The target is a universal stress protein from Desulfobacterales.

Target sequence: MYKNILVPLDGSKRAESILPHVETLARSFKGKVIFFVAIEPVLMLEYNEIIGMSEFMEKNDYLKEKTAAYLDSLEKKFSQKGIEVRTLISHGSAVKAIVDAAERENADLVAMASHGRTGLSRTFYGSIAAGVLQRIDRPLLLIRSRGDE

Starting nanobody (VHH), numbered sequentially rather than by an antibody scheme: EVQLLESGGGEVQPGGSLRLSCAASGFTISSSAMSWYRQAPGKQREWVSTIYLNGFTNYAESVKGRFTISRDNAKNTLYLQMSSLRAEDTAVYYCAKKNYYGATSRSESGYDYWGQGTLVTVKP

Structure prediction before any mutation:
Amino acid sequence: MYKNILVPLDGSKRAESILPHVETLARSFKGKVIFFVAIEPVLMLEYNEIIGMSEFMEKNDYLKEKTAAYLDSLEKKFSQKGIEVRTLISHGSAVKAIVDAAERENADLVAMASHGRTGLSRTFYGSIAAGVLQRIDRPLLLIRSRGDE
Amino acid sequence: EVQLLESGGGEVQPGGSLRLSCAASGFTISSSAMSWYRQAPGKQREWVSTIYLNGFTNYAESVKGRFTISRDNAKNTLYLQMSSLRAEDTAVYYCAKKNYYGATSRSESGYDYWGQGTLVTVKP
């Protein structure tokens, strides 16, 4: 149980509040961790409308490379602690991408942070967690991240 | 398409050294994390070392201090410098390229592209 843990992240400190919990679970169950980032196409289309196609393609490549480097840093960190780690990037709506990744990776746990209503931020990370809760068909560990404390 | 070709394996005495090479084609080697894995007879494939996109490296505890992973971007080649070799290092060594966008990789931590391997034998 908990041998294959999907961990959705977006690079924010709030999303990363799940990491100590994931470390404990992975050690306890000798589980594999899959760090996952979804890149949403709607944001990419709006970005393309602001800049030309050539500049959009360069920014898109930069975003992919930055995301890969972020995930590599997490992989290094957890691997140095003796935890088996994999990283994954998908394109698509965040909720759908998380649910689809959990199915394709045969995750037996999805672990993620949620931002509470009183801890408002300019992101809608809380609404992503709510959407996952409504659609996920497997165990979900959801922790509540306070704002900037 | 991605292709990886290992070379540099052979027989060596205990305490000896070898340098393994992995020639890459179909991608720029500096654009991806690259790893070495090994499989001893009758054992499961095990991770040896990774060089990450940003150039940082990581090693399995059993090889730390004895093995050095590196890459030559101009030659598009990954290397594993092995020193102080022991009988337990006898294995087929594989280089592997990370696939950040791939489907599930059930046993290989997201490494979906592999070479055919090169044999290293450390004689008693």

Every structure and binding outcome described here is a computational prediction, not a measurement.

## Mutant 1

What does p.Phe56Asp/p.Tyr101Phe, in CDR2 and CDR3, do to the starting nanobody?

Result: Predicted binding is improved, and both mutations are carried forward. Asp56 lies against target Lys76, as Phe56 does, and its negative charge adds a salt bridge. Phe101 keeps the tyrosine's contacts with target Lys64, Ile89 and His91, so these do not require the hydroxyl. Neither mutation can be credited alone.

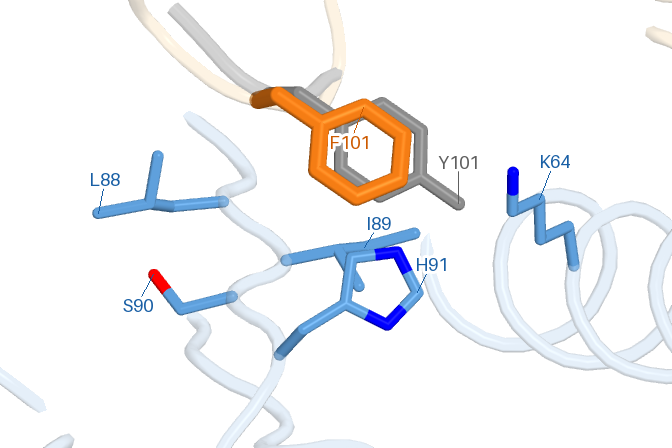
Close-up of p.Tyr101Phe, with the old side chain gray, the new one orange and target residues, including Lys64, Ile89 and His91, blue. Here and below, any dashes link polar atoms that lie close in one sampled model; the text follows the consensus of the predictions, so the two can differ.

## Mutant 2

How does p.Gly110Trp, in CDR3, compare with the best design so far?

Result: This mutant is expected to be a weaker binder and is set aside. Gly110 only grazes target Arg86, whereas Trp110 rests against it and forms a backbone hydrogen bond. However, the nanobody shifts, and its Leu53 loses a backbone hydrogen bond to target Asp72. Accommodating the bulky indole may cost more than the local contact gains.

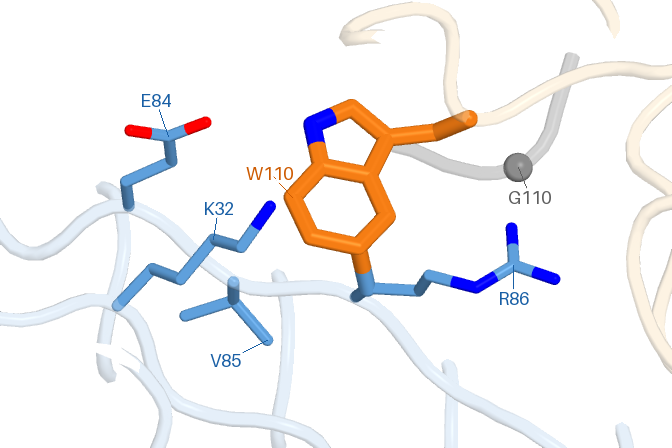
The p.Gly110Trp site with target Lys32, Glu84, Val85 and Arg86.

## Mutant 3

What follows from p.Ala103Tyr/p.Thr104Ser, at adjacent CDR3 positions?

Result: The pair is predicted to be beneficial and is kept. Ala103 has no lasting contact, but Tyr103 reaches target Leu88, Arg104 and Glu105 and hydrogen-bonds to Ser90, spanning a strand and a helix. Binder Thr104 merely brushes target Arg86, while Ser104 makes side-chain and backbone hydrogen bonds with target Glu105. Binder Gly102 also gains a backbone hydrogen bond to Arg86. Both mutations may contribute.

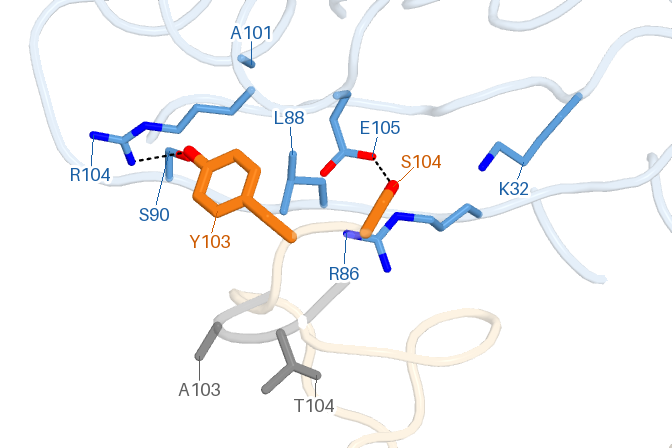
View of p.Ala103Tyr/p.Thr104Ser, the old binder overlaid on the new pose, with target Arg86, Leu88, Ser90, Arg104 and Glu105.

## Mutant 4

How does the design respond to p.Glu108Pro, further along CDR3?

Result: It is more likely to bind, by the model, and Pro108 joins the best design so far. Glu108 has no stable partner, and proline only skims target Arg86. That arginine now hydrogen-bonds to binder Ser104 instead of Ser107. Direct contact explains little here, although proline's restricted backbone may favor a useful loop shape.

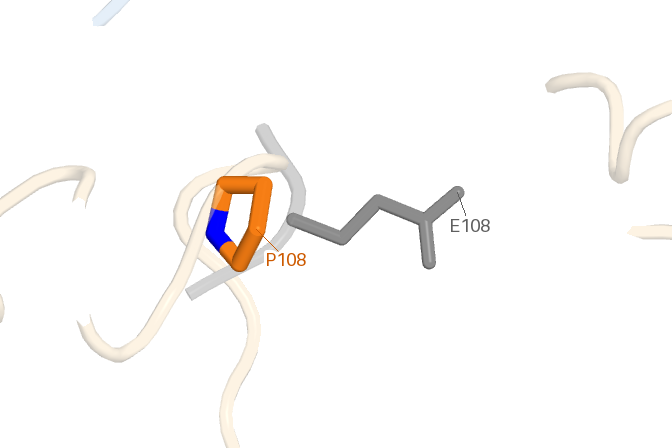
Close-up of p.Glu108Pro, with no target residue near enough to be drawn.

## Mutant 5

What is the effect of p.Asn58Asp/p.Ser104Tyr, in CDR2 and CDR3?

Result: Predicted binding is greatly reduced, and the pair is dropped. Beforehand, binder Asn58 hydrogen-bonds to target Ser79, and binder Ser104 to target Arg86 and Glu105. The mutant cannot be placed reliably, so its contacts are unknown. Tyrosine may be too large for the serine's site, and aspartate lacks asparagine's hydrogen-bond donor, but either change could be responsible.

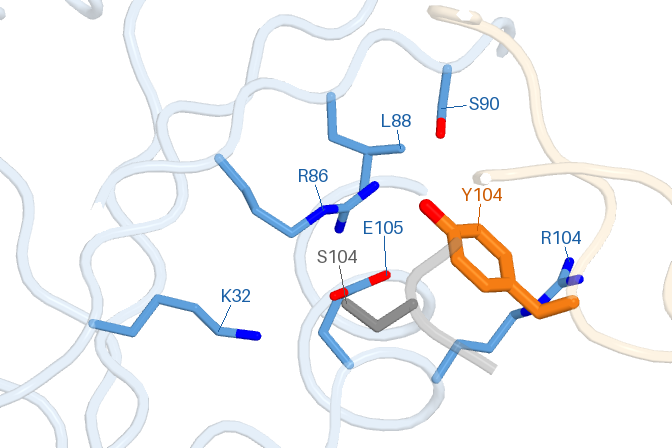
View of p.Ser104Tyr, overlaid on the earlier pose, with target Arg86, Leu88, Arg104 and Glu105.

## Mutant 6

What happens with p.Tyr103Asp, which puts an acid in CDR3?

Result: The mutation is predicted to impair binding, so Tyr103 stays. Aspartate gives up the packing against target Leu88, Arg104 and Glu105 and the hydrogen bond to Ser90, making only faint contact with target Arg86 and Arg104. It forms no salt bridge with either, perhaps because it is too short. New packing of binder Tyr52 against target Glu75 does not compensate.

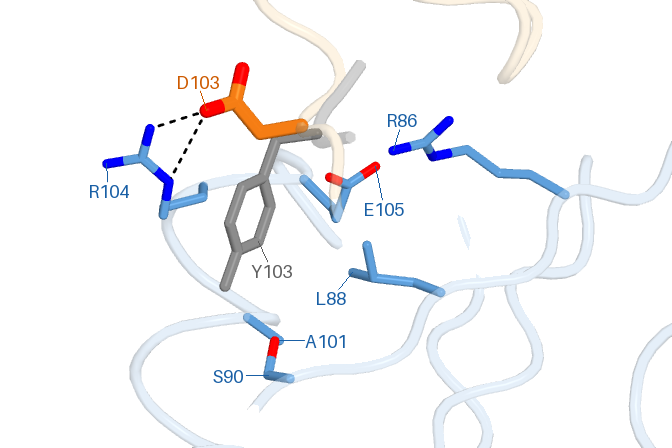
The p.Tyr103Asp site with target Arg86, Leu88, Ser90, Arg104 and Glu105.

## Mutant 7

How does the CDR3 pair p.Phe101Ser/p.Ser104Glu fare?

Result: This mutant is expected to be a much weaker binder and is discarded. Ser101 retains just a trace of contact with target Ile89, where the ring covers Lys64, Ile89 and His91. Binder Glu104 loses the serine's hydrogen bonds to target Arg86 and Glu105, possibly repelled by the latter, and hardly meets target Arg104.

Elsewhere, binder Asn58, Lys98 and Gly102 lose their bonds to target Ser79, Asp72 and Arg86, respectively. A new backbone hydrogen bond between Gly102 and target Ile89 does not offset these losses.

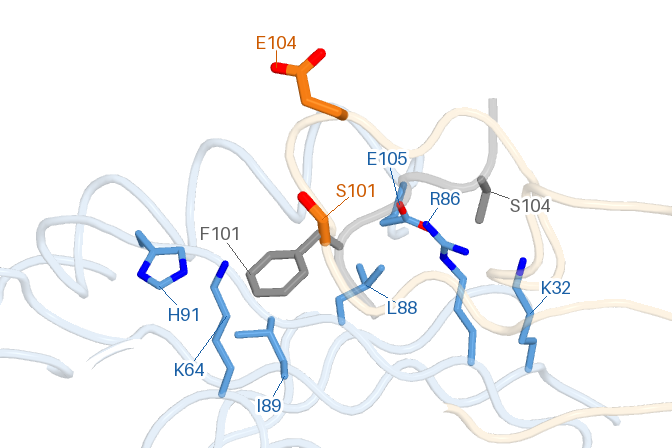
Close-up of p.Phe101Ser/p.Ser104Glu with target Lys64, Arg86, Ile89, His91 and Glu105.

## Mutant 8

What does p.Tyr52Val/p.Thr57Tyr do in CDR2?

Result: It is predicted to be strongly deleterious and is not kept. In the best design so far, Tyr52 lies across Asp72 and Lys76 on the target helix, while Thr57 scarcely reaches Lys76. No dependable complex emerges for the mutant. Valine probably cannot cover the same surface as the ring, though the added bulk at position 57 may also matter.

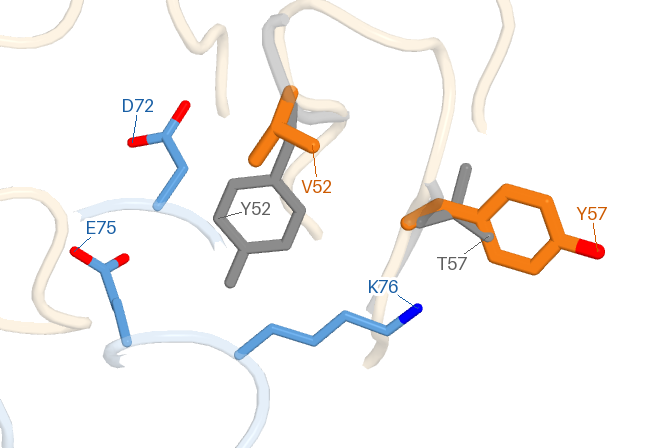
View of p.Tyr52Val/p.Thr57Tyr, overlaid on the earlier pose, with target Asp72, Glu75 and Lys76.

## Mutant 9

How does the design respond to p.Asp56Pro, in CDR2?

Result: Predicted binding is essentially unchanged, and Asp56 is retained. Proline still sits against target Lys76 but cannot form the salt bridge. Binder Tyr52 gains contact with target Glu75, while binder Asn58 loses its hydrogen bond to Ser79. The salt bridge therefore appears dispensable, at least when the packing remains.

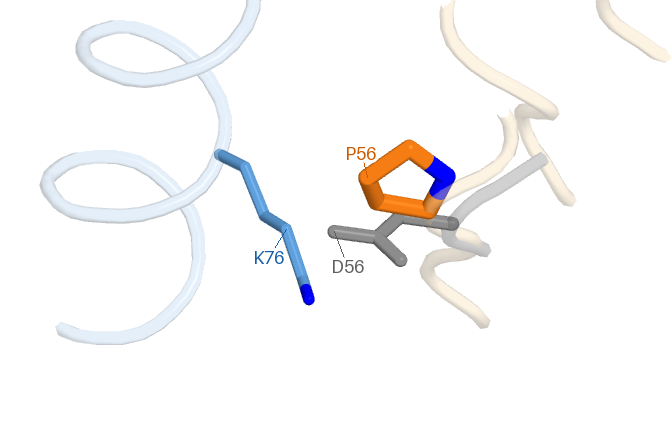
The p.Asp56Pro site with target Lys76.

## Mutant 10

What follows from p.Phe101Tyr/p.Tyr103Asp, in CDR3?

Result: By the model, this mutant is less likely to bind, and neither mutation is adopted. Tyr101 contacts target Ile89 and His91 but misses Lys64. Asp103 again replaces the ring's packing and hydrogen bond with glancing contacts. Binder Ser104 loses its bond to target Arg86, while binder Leu53 gains packing against Ala68. Since p.Tyr103Asp alone reduces predicted binding, Tyr101 need not be at fault.

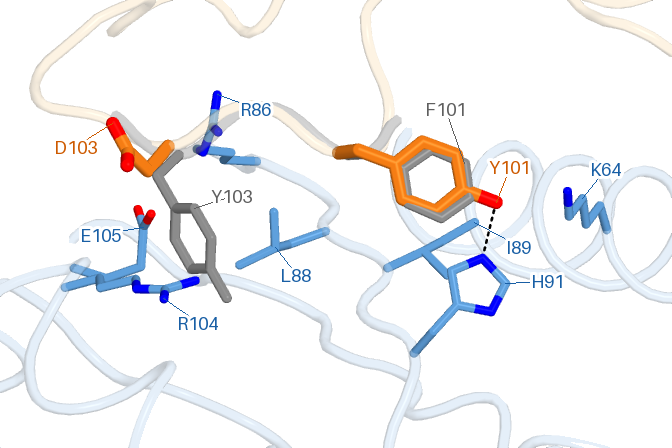
Close-up of p.Phe101Tyr/p.Tyr103Asp with target Lys64, Arg86, Ile89, His91, Arg104 and Glu105.

## Mutant 11

What is the effect of exchanging CDR3 aromatics in p.Tyr100Phe/p.Phe101Trp?

Result: The pair is predicted to impair binding severely and is rejected. Binder Tyr100 nestles against target Ala68, Asp72 and Ile89, hydrogen-bonds to Asp72 and pairs backbone to backbone with Ile89. The mutant has no trustworthy bound arrangement. Removing the hydroxyl may matter, or tryptophan may crowd Phe101's site by target Lys64, Ile89 and His91; the two effects cannot be separated.

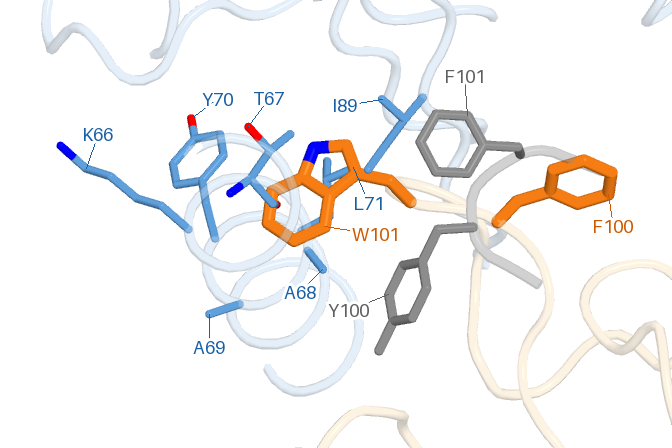
View of p.Tyr100Phe/p.Phe101Trp, overlaid on the earlier pose, with target Thr67, Ala68, Leu71 and Ile89.

## Mutant 12

How does the CDR2 pair p.Tyr52Glu/p.Asp56Trp fare?

Result: Predicted binding is sharply reduced, so the best design so far stands. The model finds no convincing placement from which to read contacts. Glutamate removes the ring that covers target Asp72 and Lys76 and could bring a negative charge near Asp72 and Glu75. Tryptophan adds bulk where binder Asp56 pairs with Lys76, which may also contribute.

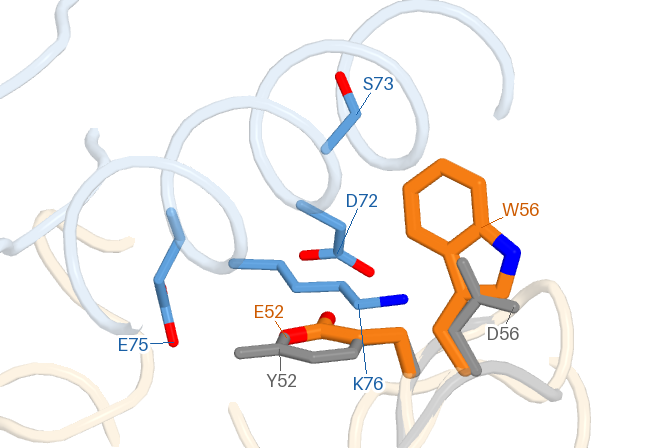
View of p.Tyr52Glu/p.Asp56Trp, overlaid on the earlier pose, with target Asp72, Ser73, Glu75 and Lys76.

## Mutant 13

What happens when p.Tyr52Phe/p.Asp56Tyr makes both of these positions aromatic?

Result: The mutant is far less likely to bind, by the model, and is not pursued. Its position on the target is uncertain. Phe52 preserves the ring that meets target Asp72 and Lys76 but lacks the hydroxyl, and Tyr56 replaces the small acid beside Lys76. Because proline is tolerated at 56, the missing hydroxyl or the extra bulk seems a likelier cause than the lost charge.

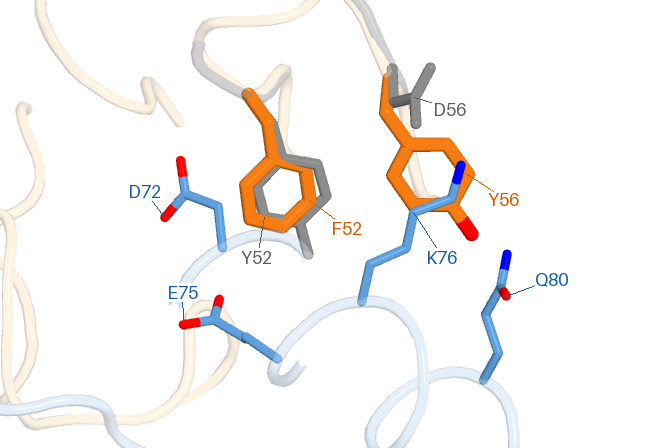
View of p.Tyr52Phe/p.Asp56Tyr, overlaid on the earlier pose, with target Asp72, Glu75, Lys76 and Gln80.

## Mutant 14

What does p.Tyr103Asn, which puts an uncharged amide in CDR3, do?

Result: It is predicted to be deleterious, and Tyr103 remains. Like aspartate, asparagine only brushes target Arg86 and Arg104, losing the packing against Leu88, Arg104 and Glu105 and the bond to Ser90. The similar behavior of acid and amide suggests that tyrosine's reach and surface matter more here than charge.

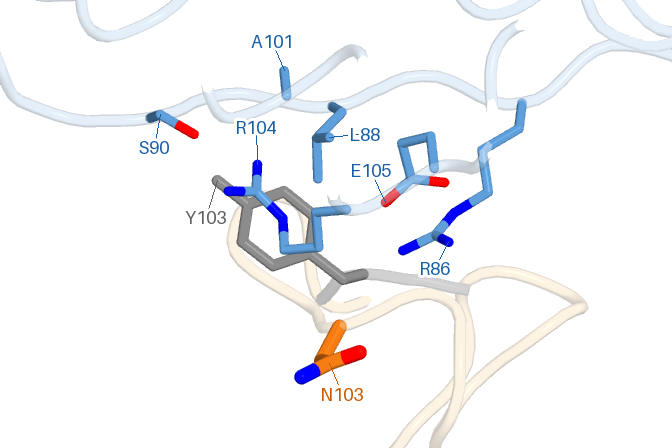
The p.Tyr103Asn site with target Arg86, Leu88, Ser90, Arg104 and Glu105.

## Mutant 15

How does p.Tyr52Lys, in CDR2, compare with the best design so far?

Result: A far weaker binder is expected, and Tyr52 is kept. Without the tyrosine against target Asp72 and Lys76, no reliable complex is predicted. Lysine might seem suited to the nearby acids, but its flexible chain probably cannot reproduce the ring's fit. This single mutation shows that position 52 is sensitive in its own right.

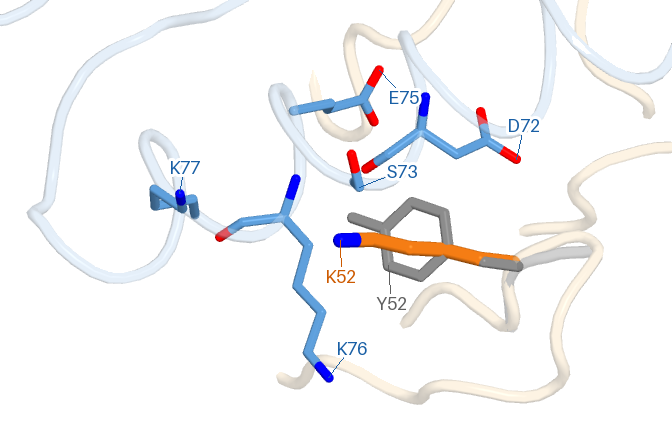
View of p.Tyr52Lys, overlaid on the earlier pose, with target Asp72, Glu75, Lys76 and Lys77.

## Mutant 16

What follows from p.Leu53Tyr/p.Asn58Thr, in CDR2?

Result: Predicted binding is reduced, and both mutations are left out. Leu53 lightly touches target Glu65, Ala68, Ala69 and Asp72, whereas Tyr53 settles against Glu65 and Ala69. Binder Phe101 also gains contact with target Ser90. Thr58, however, loses the asparagine's hydrogen bond to target Ser79 and only grazes Lys76. That bond also disappears in the neutral p.Asp56Pro mutant, so the contacts do not fully explain the decline.

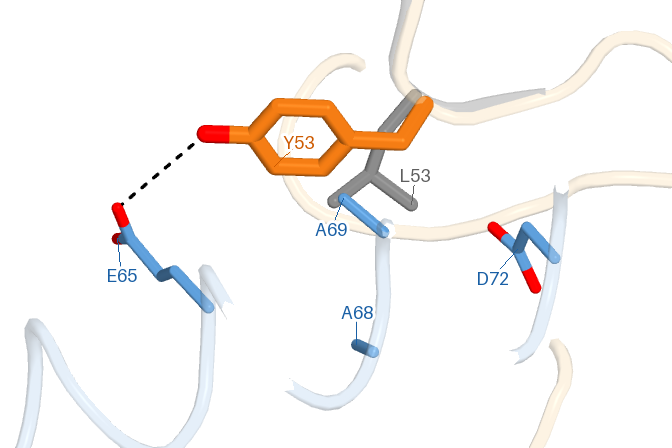
Close-up of p.Leu53Tyr with target Glu65, Ala68, Ala69 and Asp72.

## What this target wants from a binder

The best design overall is mutant 4, which carries p.Phe56Asp/p.Tyr101Phe/p.Ala103Tyr/p.Thr104Ser/p.Glu108Pro. It has a confidently modelled interface and is expected to be a much stronger binder than the starting nanobody.

Final sequence: EVQLLESGGGEVQPGGSLRLSCAASGFTISSSAMSWYRQAPGKQREWVSTIYLNGDTNYAESVKGRFTISRDNAKNTLYLQMSSLRAEDTAVYYCAKKNYFGYSSRSPSGYDYWGQGTLVTVKP

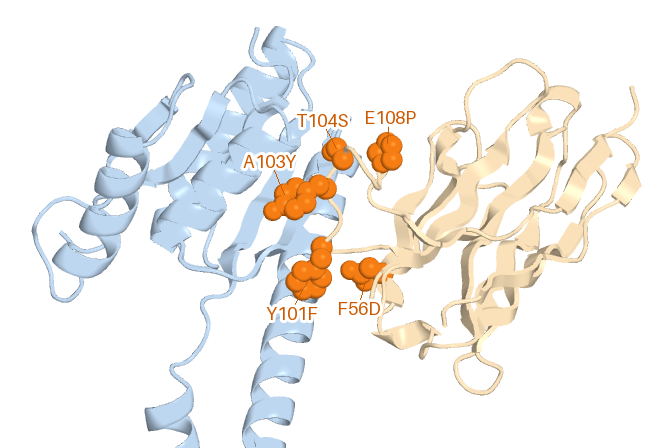
The whole final complex, with the target pale blue, the binder pale orange and side chains that differ from the start as orange spheres.

Along the target helix, the predictions favor binder Tyr52 against Asp72 and Lys76, a compact residue such as aspartate or proline at 56 beside Lys76, and Asn58 near Ser79. Binder Lys98, which is never varied, supplies a positive charge for target Asp72 and Glu75 and a hydrogen bond to Thr87.

Toward the target strand, they favor three CDR3 aromatics: Tyr100 linking target Asp72 and Ile89, Phe101 covering Lys64, Ile89 and His91, and Tyr103 reaching Leu88, Ser90, Arg104 and Glu105. Beside these, the binder's small Gly102 and Ser104 provide hydrogen bonds to target Arg86, with Ser104 also engaging Glu105, while Pro108 may help shape the loop.

The predictions disfavor replacing binder Tyr52, shortening Tyr103 to a small polar residue and putting tryptophan at 110. Large aromatics at 56, larger side chains at 104, phenylalanine at 100 and serine or tryptophan at 101 also call for caution, although that evidence comes only from paired mutations.